# Minibinder variants against rice CML23

The target was the putative calcium-binding protein CML23 from Oryza sativa subsp. japonica.

Target sequence: MVASDEFRRVFGSFDQDGDGKISATELRLCVKASLGEDMPDEEVQALMALADTDGDGLLDEEEFVRLVTEMEADGDEEEDDDDETCRCLREAFAMYEMEGRGCITPLSLKLMLSKLGTHLDVAECQAMICRFDMNGDGVLTFDEFKTMMMA

Starting binder sequence: SPPAEPRRRFVLLYLPAVAVKAAKRGYPSRREWRLIRRILRNARRRGVDLDKLIKLLEKAAKQLPGAERVIRRIKEIIREVKAEPPQ

Predicted complex (target, then binder):
């Protein structure tokens, strides 16, 4: 039995009024029945907003099947995630880097943390960077940042 | 090893960056949530103080009104990771 046929059967079991649509509450139940995953309310609402193409707050069967098929593929594949991990880490690095330099400096780190409500002085930010500054220039490259996150 | 303390603290920076991204570009994908969990499990295994991370994220939530859902979810994941048996 192909997984999409199973997902259609699950959808049908929760579409009790037979209108071909399910609510956010029913979506949570369908995902739990289909994938064994109990999502928090915030994730359910985000998925509804993303998948609900006509904006009526309901999902049809094809939207549901596509959604859970994508979720199943993500959850079971032991991906070679070199590219995906690198992309995610590069996006995070970009939030902290000094504009125009491609590295994290004590000043750029201080400014970003300050926007997030954490107020460190430059010496504290230097101390955070210093251990991994292989060149001795007081800044952190993406490769050093990635090594930190994945080591 | 004493030199490992700065490495441990730097891992804390990934999660606030996720929150900033969510405020601007939308809810993280399932692949991003899997990476977040992996980073947090690695951080726990290496002795990172995840309670400090929660406090950092609570401060960030006050500054990022568009990221409150994501930050709440990250905090839930931190608590789940802390409750897991060692692997």
């Amino acid at each position: 039995m192909v997984a999409s046929d199973e997902f259609r059967r699950v959808f049908g079991s929760f579409d009790q009024d037979g209108d071909g649509k399910i609510s956010a509450t029913e979506l949570r139940l369908c995902v739990k029945a289909s994938l064994g995953e109990d999502m928090p309310d915030e994730e359910v609402q985000a998925l509804m907003a993303l998948a609900d193409t006509d904006g009526d707050g309901l999902l049809d069967e094809e939207e549901f099947v596509r959604l859970v098929t994508e979720m199943e593929a993500d959850g079971d594949e032991e991906e070679d995630d070199d590219d995906e991990t690198c992309r995610c880490l590069r996006e995070a690095f970009a939030m902290y880097e000094m504009e125009g330099r491609g590295c994290i400096t004590p000043l750029s780190l201080k400014l970003m943390l300050s926007k997030l409500g954490t107020h460190l002085d430059v010496a504290e930010c230097q101390a955070m960077i210093c251990r991994f500054d292989m060149n001795g220039d007081g800044v952190l490259t993406f490769d050093e940042f990635k090594t930190m996150m994945m080591a | 090893s004493p030199p490992a303390e700065p490495r441990r603290r730097f891992v804390l920076l990934y999660l606030p960056a996720v929150a900033v991204k969510a405020a601007k570009r939308g809810y993280p994908s399932r692949r991003e949530w899997r990476l977040i969990r992996r980073i947090l499990r690695n951080a726990r295994r290496r002795g990172v103080d995840l309670d400090k991370l929660i406090k950092l994220l609570e401060k960030a939530a006050k500054q990022l009104p568009g990221a409150e859902r994501v930050i709440r979810r990250i905090k839930e994941i931190i608590r789940e990771v802390k409750a897991e048996p060692p692997q």

Binding was never measured; all structures and outcomes described here were computational predictions.

## Round 1: V11->L, K21->R, Y27->R

In binder helix 1, V11 touched target M149 and K21 formed a salt bridge with target E91. Y27, in the following loop, lay against target E43 and A46. The variant ranked lower than the starting design, which remained the parent. It could not be placed reliably on the target, so the cause was unresolved.

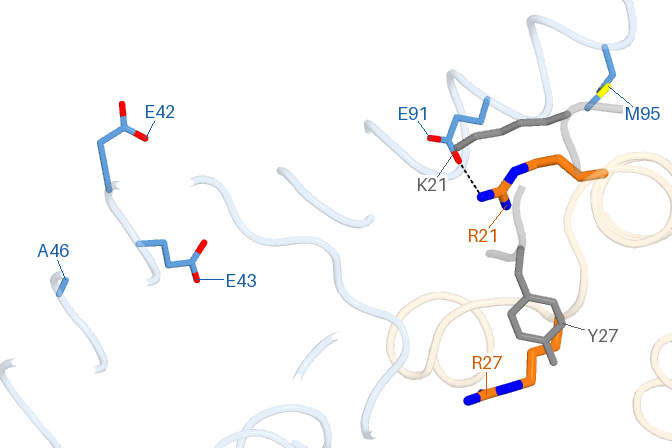
K21->R and Y27->R near target E43, A46 and E91, with old side chains gray, new ones orange and target residues blue. Only one of the repeated predictions is pictured each time, with dashes for its possible hydrogen bonds; the text counts only contacts that most of the models share.

## Round 2: P3->D

P3, near the start of helix 1, had no consistent target contact. The mutant ranked far higher and became the parent. D3 formed a salt bridge with target R131 and touched F132, while binder R7 gained a hydrogen bond to the target M148 backbone. The added ion pair may have helped settle the helix in this particular background.

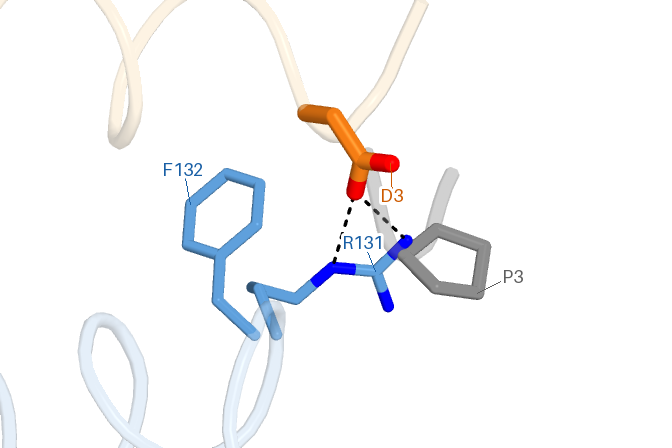
P3->D with target R131 and F132, the old binder superimposed on the new pose.

## Round 3: P6->A, R9->Y, R46->L

In helix 1, P6 touched target M128, R131 and F132, and R9 touched L120 and M128. R46, in helix 2, hydrogen-bonded to the target A151 backbone. The combination ranked higher and was carried forward.

A6 stayed against target M128 and F132, Y9 additionally reached L113 and T118, and L46 only grazed A151. An aromatic ring plausibly suited this largely nonpolar patch, and alanine favors a helix more than proline does, but the contributions were not separated.

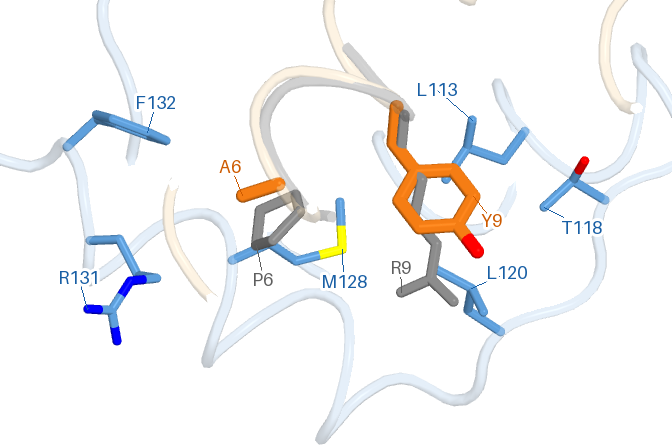
R9->Y and P6->A with target L113, T118, L120, M128 and F132.

## Round 4: V20->T, W33->K

V20 in helix 1 rested on target M95, while W33 in helix 2 had no regular partner. The ranking was essentially unchanged, and the parent was retained. T20, similar in shape to valine, preserved the contact. K33 paired with target E37 and E43, without evident net benefit.

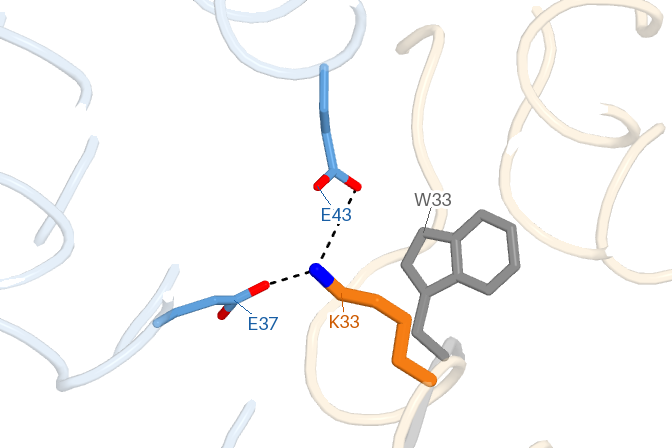
W33->K with target E37 and E43.

## Round 5: D3->Q, R38->W

D3 formed the salt bridge to target R131, and R38 in helix 2 lay against target M150. This variant ranked far lower and was dropped. No dependable pose emerged. Loss of either charge, or the bulk of tryptophan, could have contributed, but no contacts were available to distinguish these explanations.

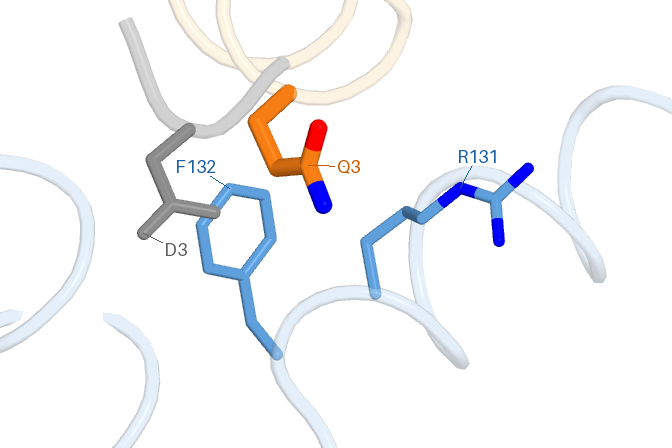
D3->Q with target R131 and F132.

## Round 6: R31->N, K59->T

R31 in helix 2 paired with target D74 and touched E84; K59 in helix 3 skimmed target L116 and G117. The variant ranked level with the parent and was not adopted. N31 hydrogen-bonded to the target D74 backbone, possibly offsetting the lost salt bridge, and T59 rested on G117.

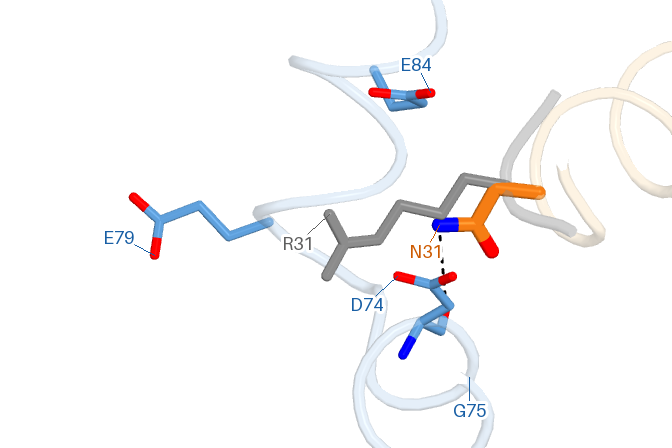
R31->N with target D74, G75, E79 and E84.

## Round 7: P16->A, W33->K

P16 lay within helix 1 against target L116, and W33 still lacked a stable contact. Together the mutations ranked higher, giving a new parent.

A16 kept the contact with target L116, K33 bridged to target E37 and E43, and the binder A17 backbone gained a hydrogen bond to target Y96. Since W33->K had brought no gain in round 4, P16->A was the likelier contributor. Proline cannot donate a backbone hydrogen bond, so replacing it may have made the helix more regular.

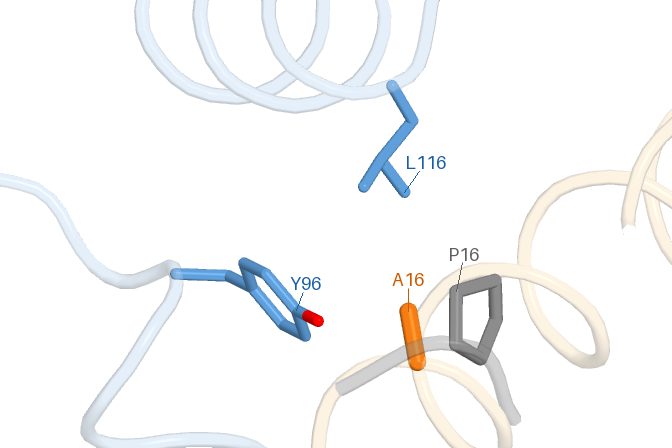
P16->A with target Y96 and L116.

## Round 8: L13->Y, A16->G

In helix 1, L13 nestled against target Y96, M112 and L113, with a backbone hydrogen bond to Y96, and A16 touched L116. The pair ranked lower and was discarded. Y13 shifted toward target I104, L109 and F145, G16 made little contact, and binder positions 13 and 17 both lost target Y96. The larger ring may have displaced the helix, or glycine may have loosened it.

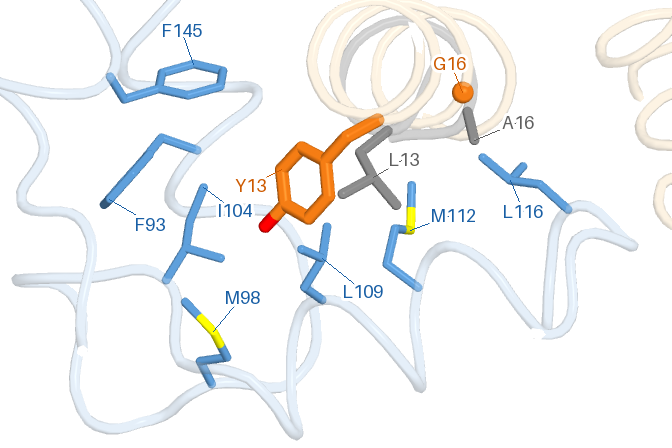
L13->Y and A16->G with target I104, L109, M112, L116 and F145.

## Round 9: A17->Y, I39->M, E76->Y

A17 in helix 1 sat against target A92, M95 and Y96. I39 in helix 2 touched target M149, and E76 in helix 4 grazed P40. The result ranked lower, leaving the parent in place. Y17 hydrogen-bonded to target E91 but lost Y96, while M39 kept its partner and Y76 remained peripheral. Crowding at position 17 was a plausible, unisolated cause.

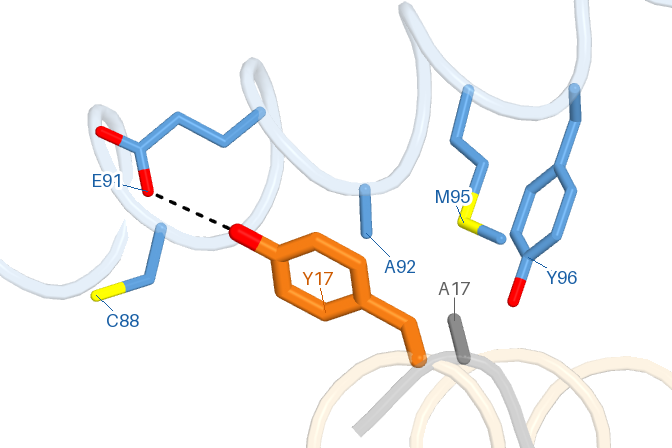
A17->Y with target E91, A92, M95 and Y96.

## Round 10: D3->E, L13->F, R34->Y

D3 paired with target R131, L13 contacted Y96, M112 and L113, and R34 in helix 2 brushed G75 and D81. The variant ranked lower and was set aside. E3 touched target F132 without the salt bridge, Y34 met D76, and F13 reached A92, F93 and F145. Both backbone hydrogen bonds to target Y96 disappeared, suggesting, as in round 8, that a ring at position 13 fitted poorly.

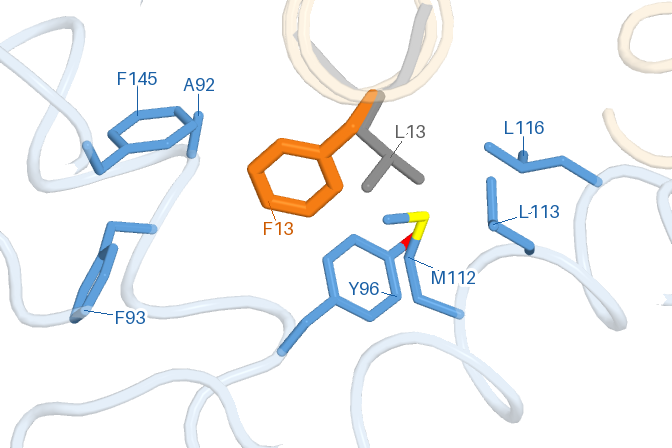
L13->F with target A92, F93, Y96, M112 and F145.

## Round 11: D3->P, A16->V

D3 was paired with target R131, and A16 lay against target L116. The rank scarcely moved, and the parent stayed. P3 and V16 each touched the same partner as before. Despite the large gain in round 2, the salt bridge appeared dispensable here, perhaps because subsequent mutations had secured helix 1.

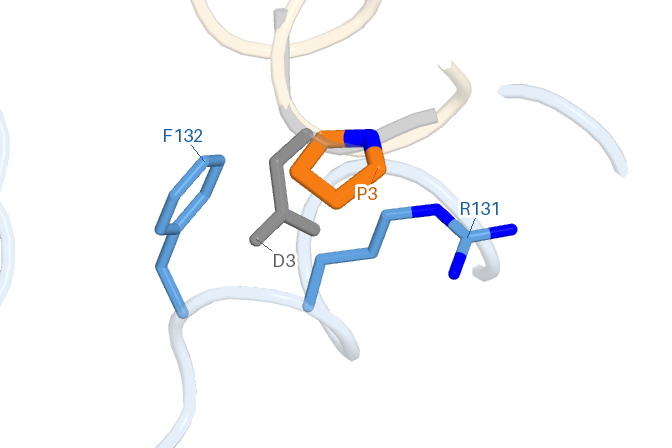
D3->P with target R131 and F132.

## Round 12: D3->S, L13->V, A16->V

These helix 1 mutations replaced the side chains facing target R131 (D3), Y96, M112 and L113 (L13), and L116 (A16). The variant ranked about equal to the parent and was not kept. S3 made only marginal contact, V13 retained target Y96 and M112, and V16 retained L116. Position 13 seemed to accommodate a smaller aliphatic group more readily than an aromatic one.

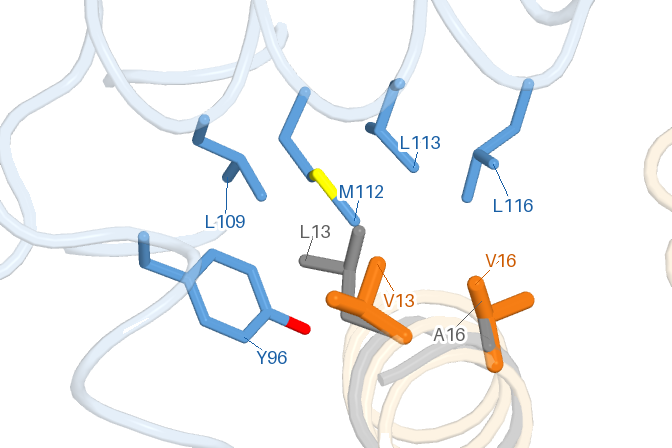
L13->V and A16->V with target Y96, M112, L113 and L116.

## Round 13: L12->V, L35->M, R69->H

L12 in helix 1 touched target L116; binder L35 in helix 2 touched target T85, L89 and M150; and R69 in helix 4 touched target E42. The mutant ranked lower and was dropped. V12 hardly reached L116, M35 exchanged L89 for C88, and H69 added E43 and A46. Poorer nonpolar packing at either former leucine may have been responsible.

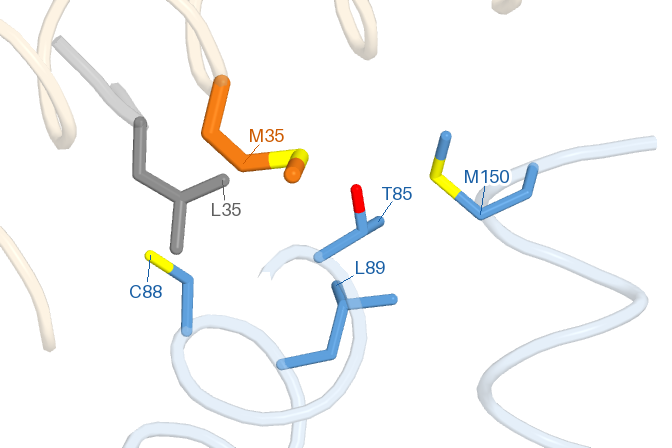
Binder L35->M with target T85, C88, L89 and M150.

## Round 14: K33->W

K33 formed salt bridges with target E37 and E43. Reverting it left the ranking about the same, and lysine was retained. W33 found no lasting partner, so these bridges apparently added little. This supported P16->A as the main source of the gain in round 7.

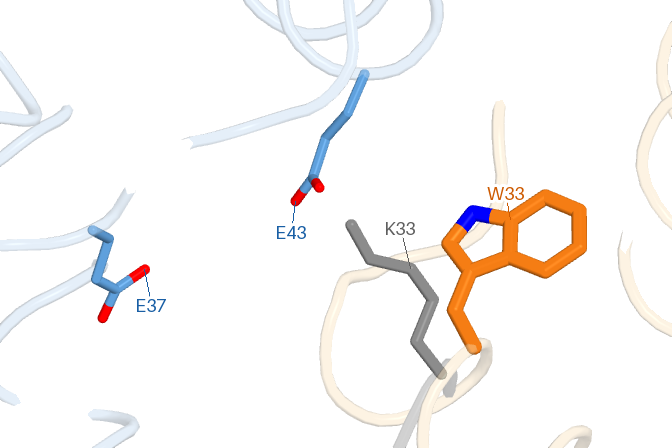
K33->W with target E37 and E43.

## Round 15: F10->Y, E76->Y

F10 in helix 1 lay among target L109, M128, F132, L140 and M148, whereas E76 only brushed P40. No appreciable change in rank followed, and neither mutation was adopted. Y10 kept those partners and hydrogen-bonded to the backbone of target M128 and I129; Y76 touched P40 and E42. The new bonds may merely have repaid the cost of burying a hydroxyl group.

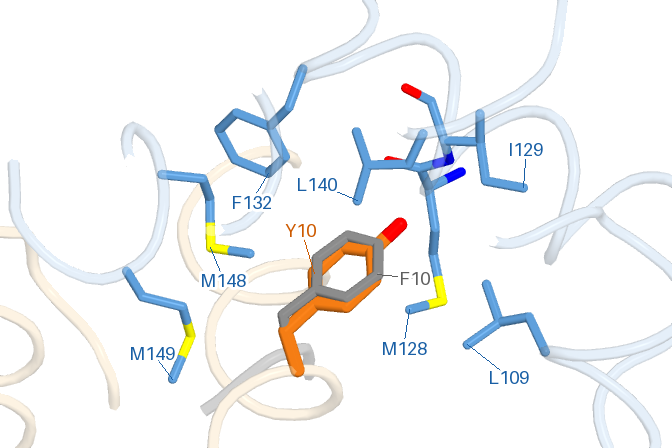
F10->Y with target L109, M128, I129, F132, L140 and M148.

## Round 16: Y27->R, K33->R, Q63->N

Y27 lay against target E43, A46, L47 and L50, and K33 paired with E37 and E43. Q63 in helix 3 touched target K115 and L116. The variant ranked alongside the parent, which was kept. R27 now paired with target E6 and contacted target residues 33 to 36, R33 paired with E72, and N63 retained L116. This acidic region seemed to offer alternative arrangements of similar merit.

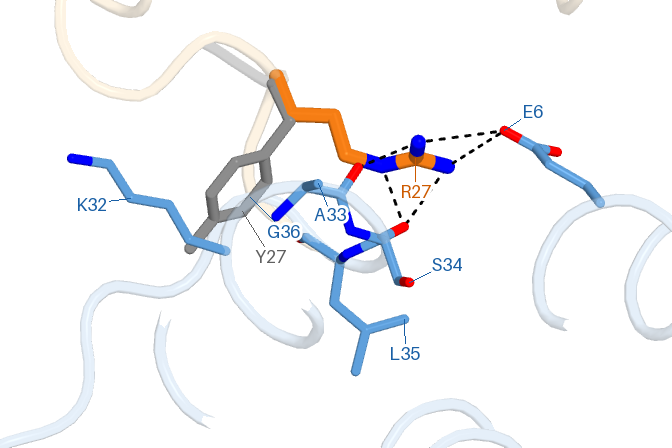
Y27->R with target E6, A33, S34, L35 and G36, the old binder superimposed on the new pose.

## Round 17: D3->A, V20->T, K59->E

D3, V20 and K59 contacted target R131, M95 and G117, respectively. The ranking held roughly steady, so the parent was unchanged. A3 lost the salt bridge and T20 had no consistent contact, while E59 still touched G117 despite its reversed charge. None of the three original side chains appeared essential in this background.

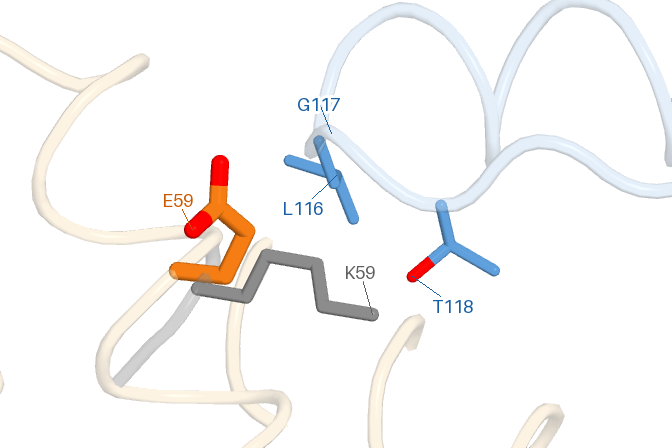
K59->E with target L116, G117 and T118.

## Round 18: Y9->L, Y14->L, Y27->R

In helix 1, Y9 covered target L113, T118, L120 and M128, and Y14 covered L89, A92 and M149. Y27 lay on target E43, A46, L47 and L50. The variant probably ranked lower and was not carried forward. L9 lost target T118 and L120, L14 lost A92, and R27 paired with E43 but lost A46 and L50. Reduced aromatic packing could have accounted for a decline.

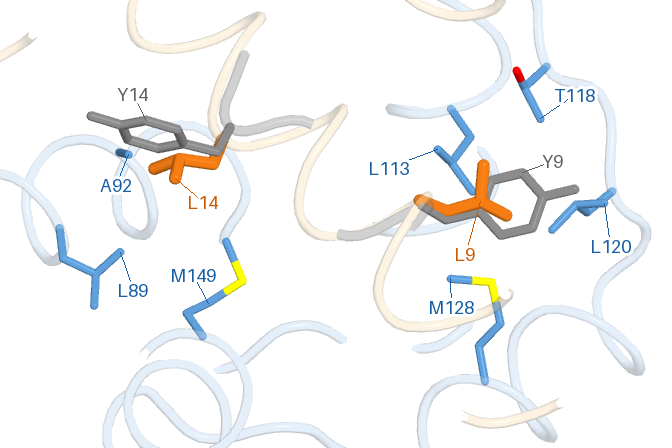
Y9->L and Y14->L with target L89, A92, L113, T118, L120, M128 and M149.

## Final design and target preferences

The best design was the parent established in round 7. It carried P3->D, P6->A, R9->Y, P16->A, W33->K and R46->L, ranked far higher than the start, and had a confidently predicted interface.

Final binder sequence: SPDAEARRYFVLLYLAAVAVKAAKRGYPSRREKRLIRRILRNARRLGVDLDKLIKLLEKAAKQLPGAERVIRRIKEIIREVKAEPPQ

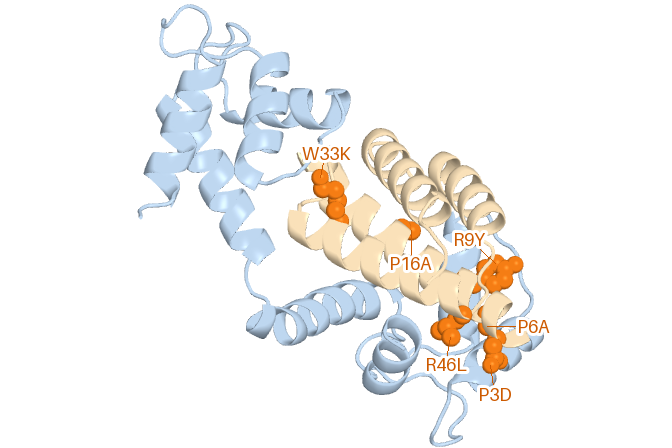
The final complex, with the target pale blue, the binder pale orange and side chains that differ from the start as orange spheres.

The predictions favored a largely nonpolar face on binder helix 1, without proline at position 16. Aromatic residues at 9, 10 and 14 covered the target surface that included L89, L113, M128, F132, M148 and M149, with either phenylalanine or tyrosine accepted at 10. Near target Y96 and L116, the favored side chains were leucine or valine at 13, alanine or valine at 16, and alanine at 17. Binder leucines 12 and 35 also appeared worth preserving.

Charged contacts were more interchangeable. Aspartate at binder position 3, opposite target R131, gave a large early gain but was later replaceable by proline, serine or alanine, and positions 31, 33 and 59 tolerated changes in charge. The predictions argued against aromatic rings at 13 or 17, glycine at 16, the combination of V11->L, K21->R and Y27->R, and especially D3->Q with R38->W, although all these cautions came from variants with several mutations.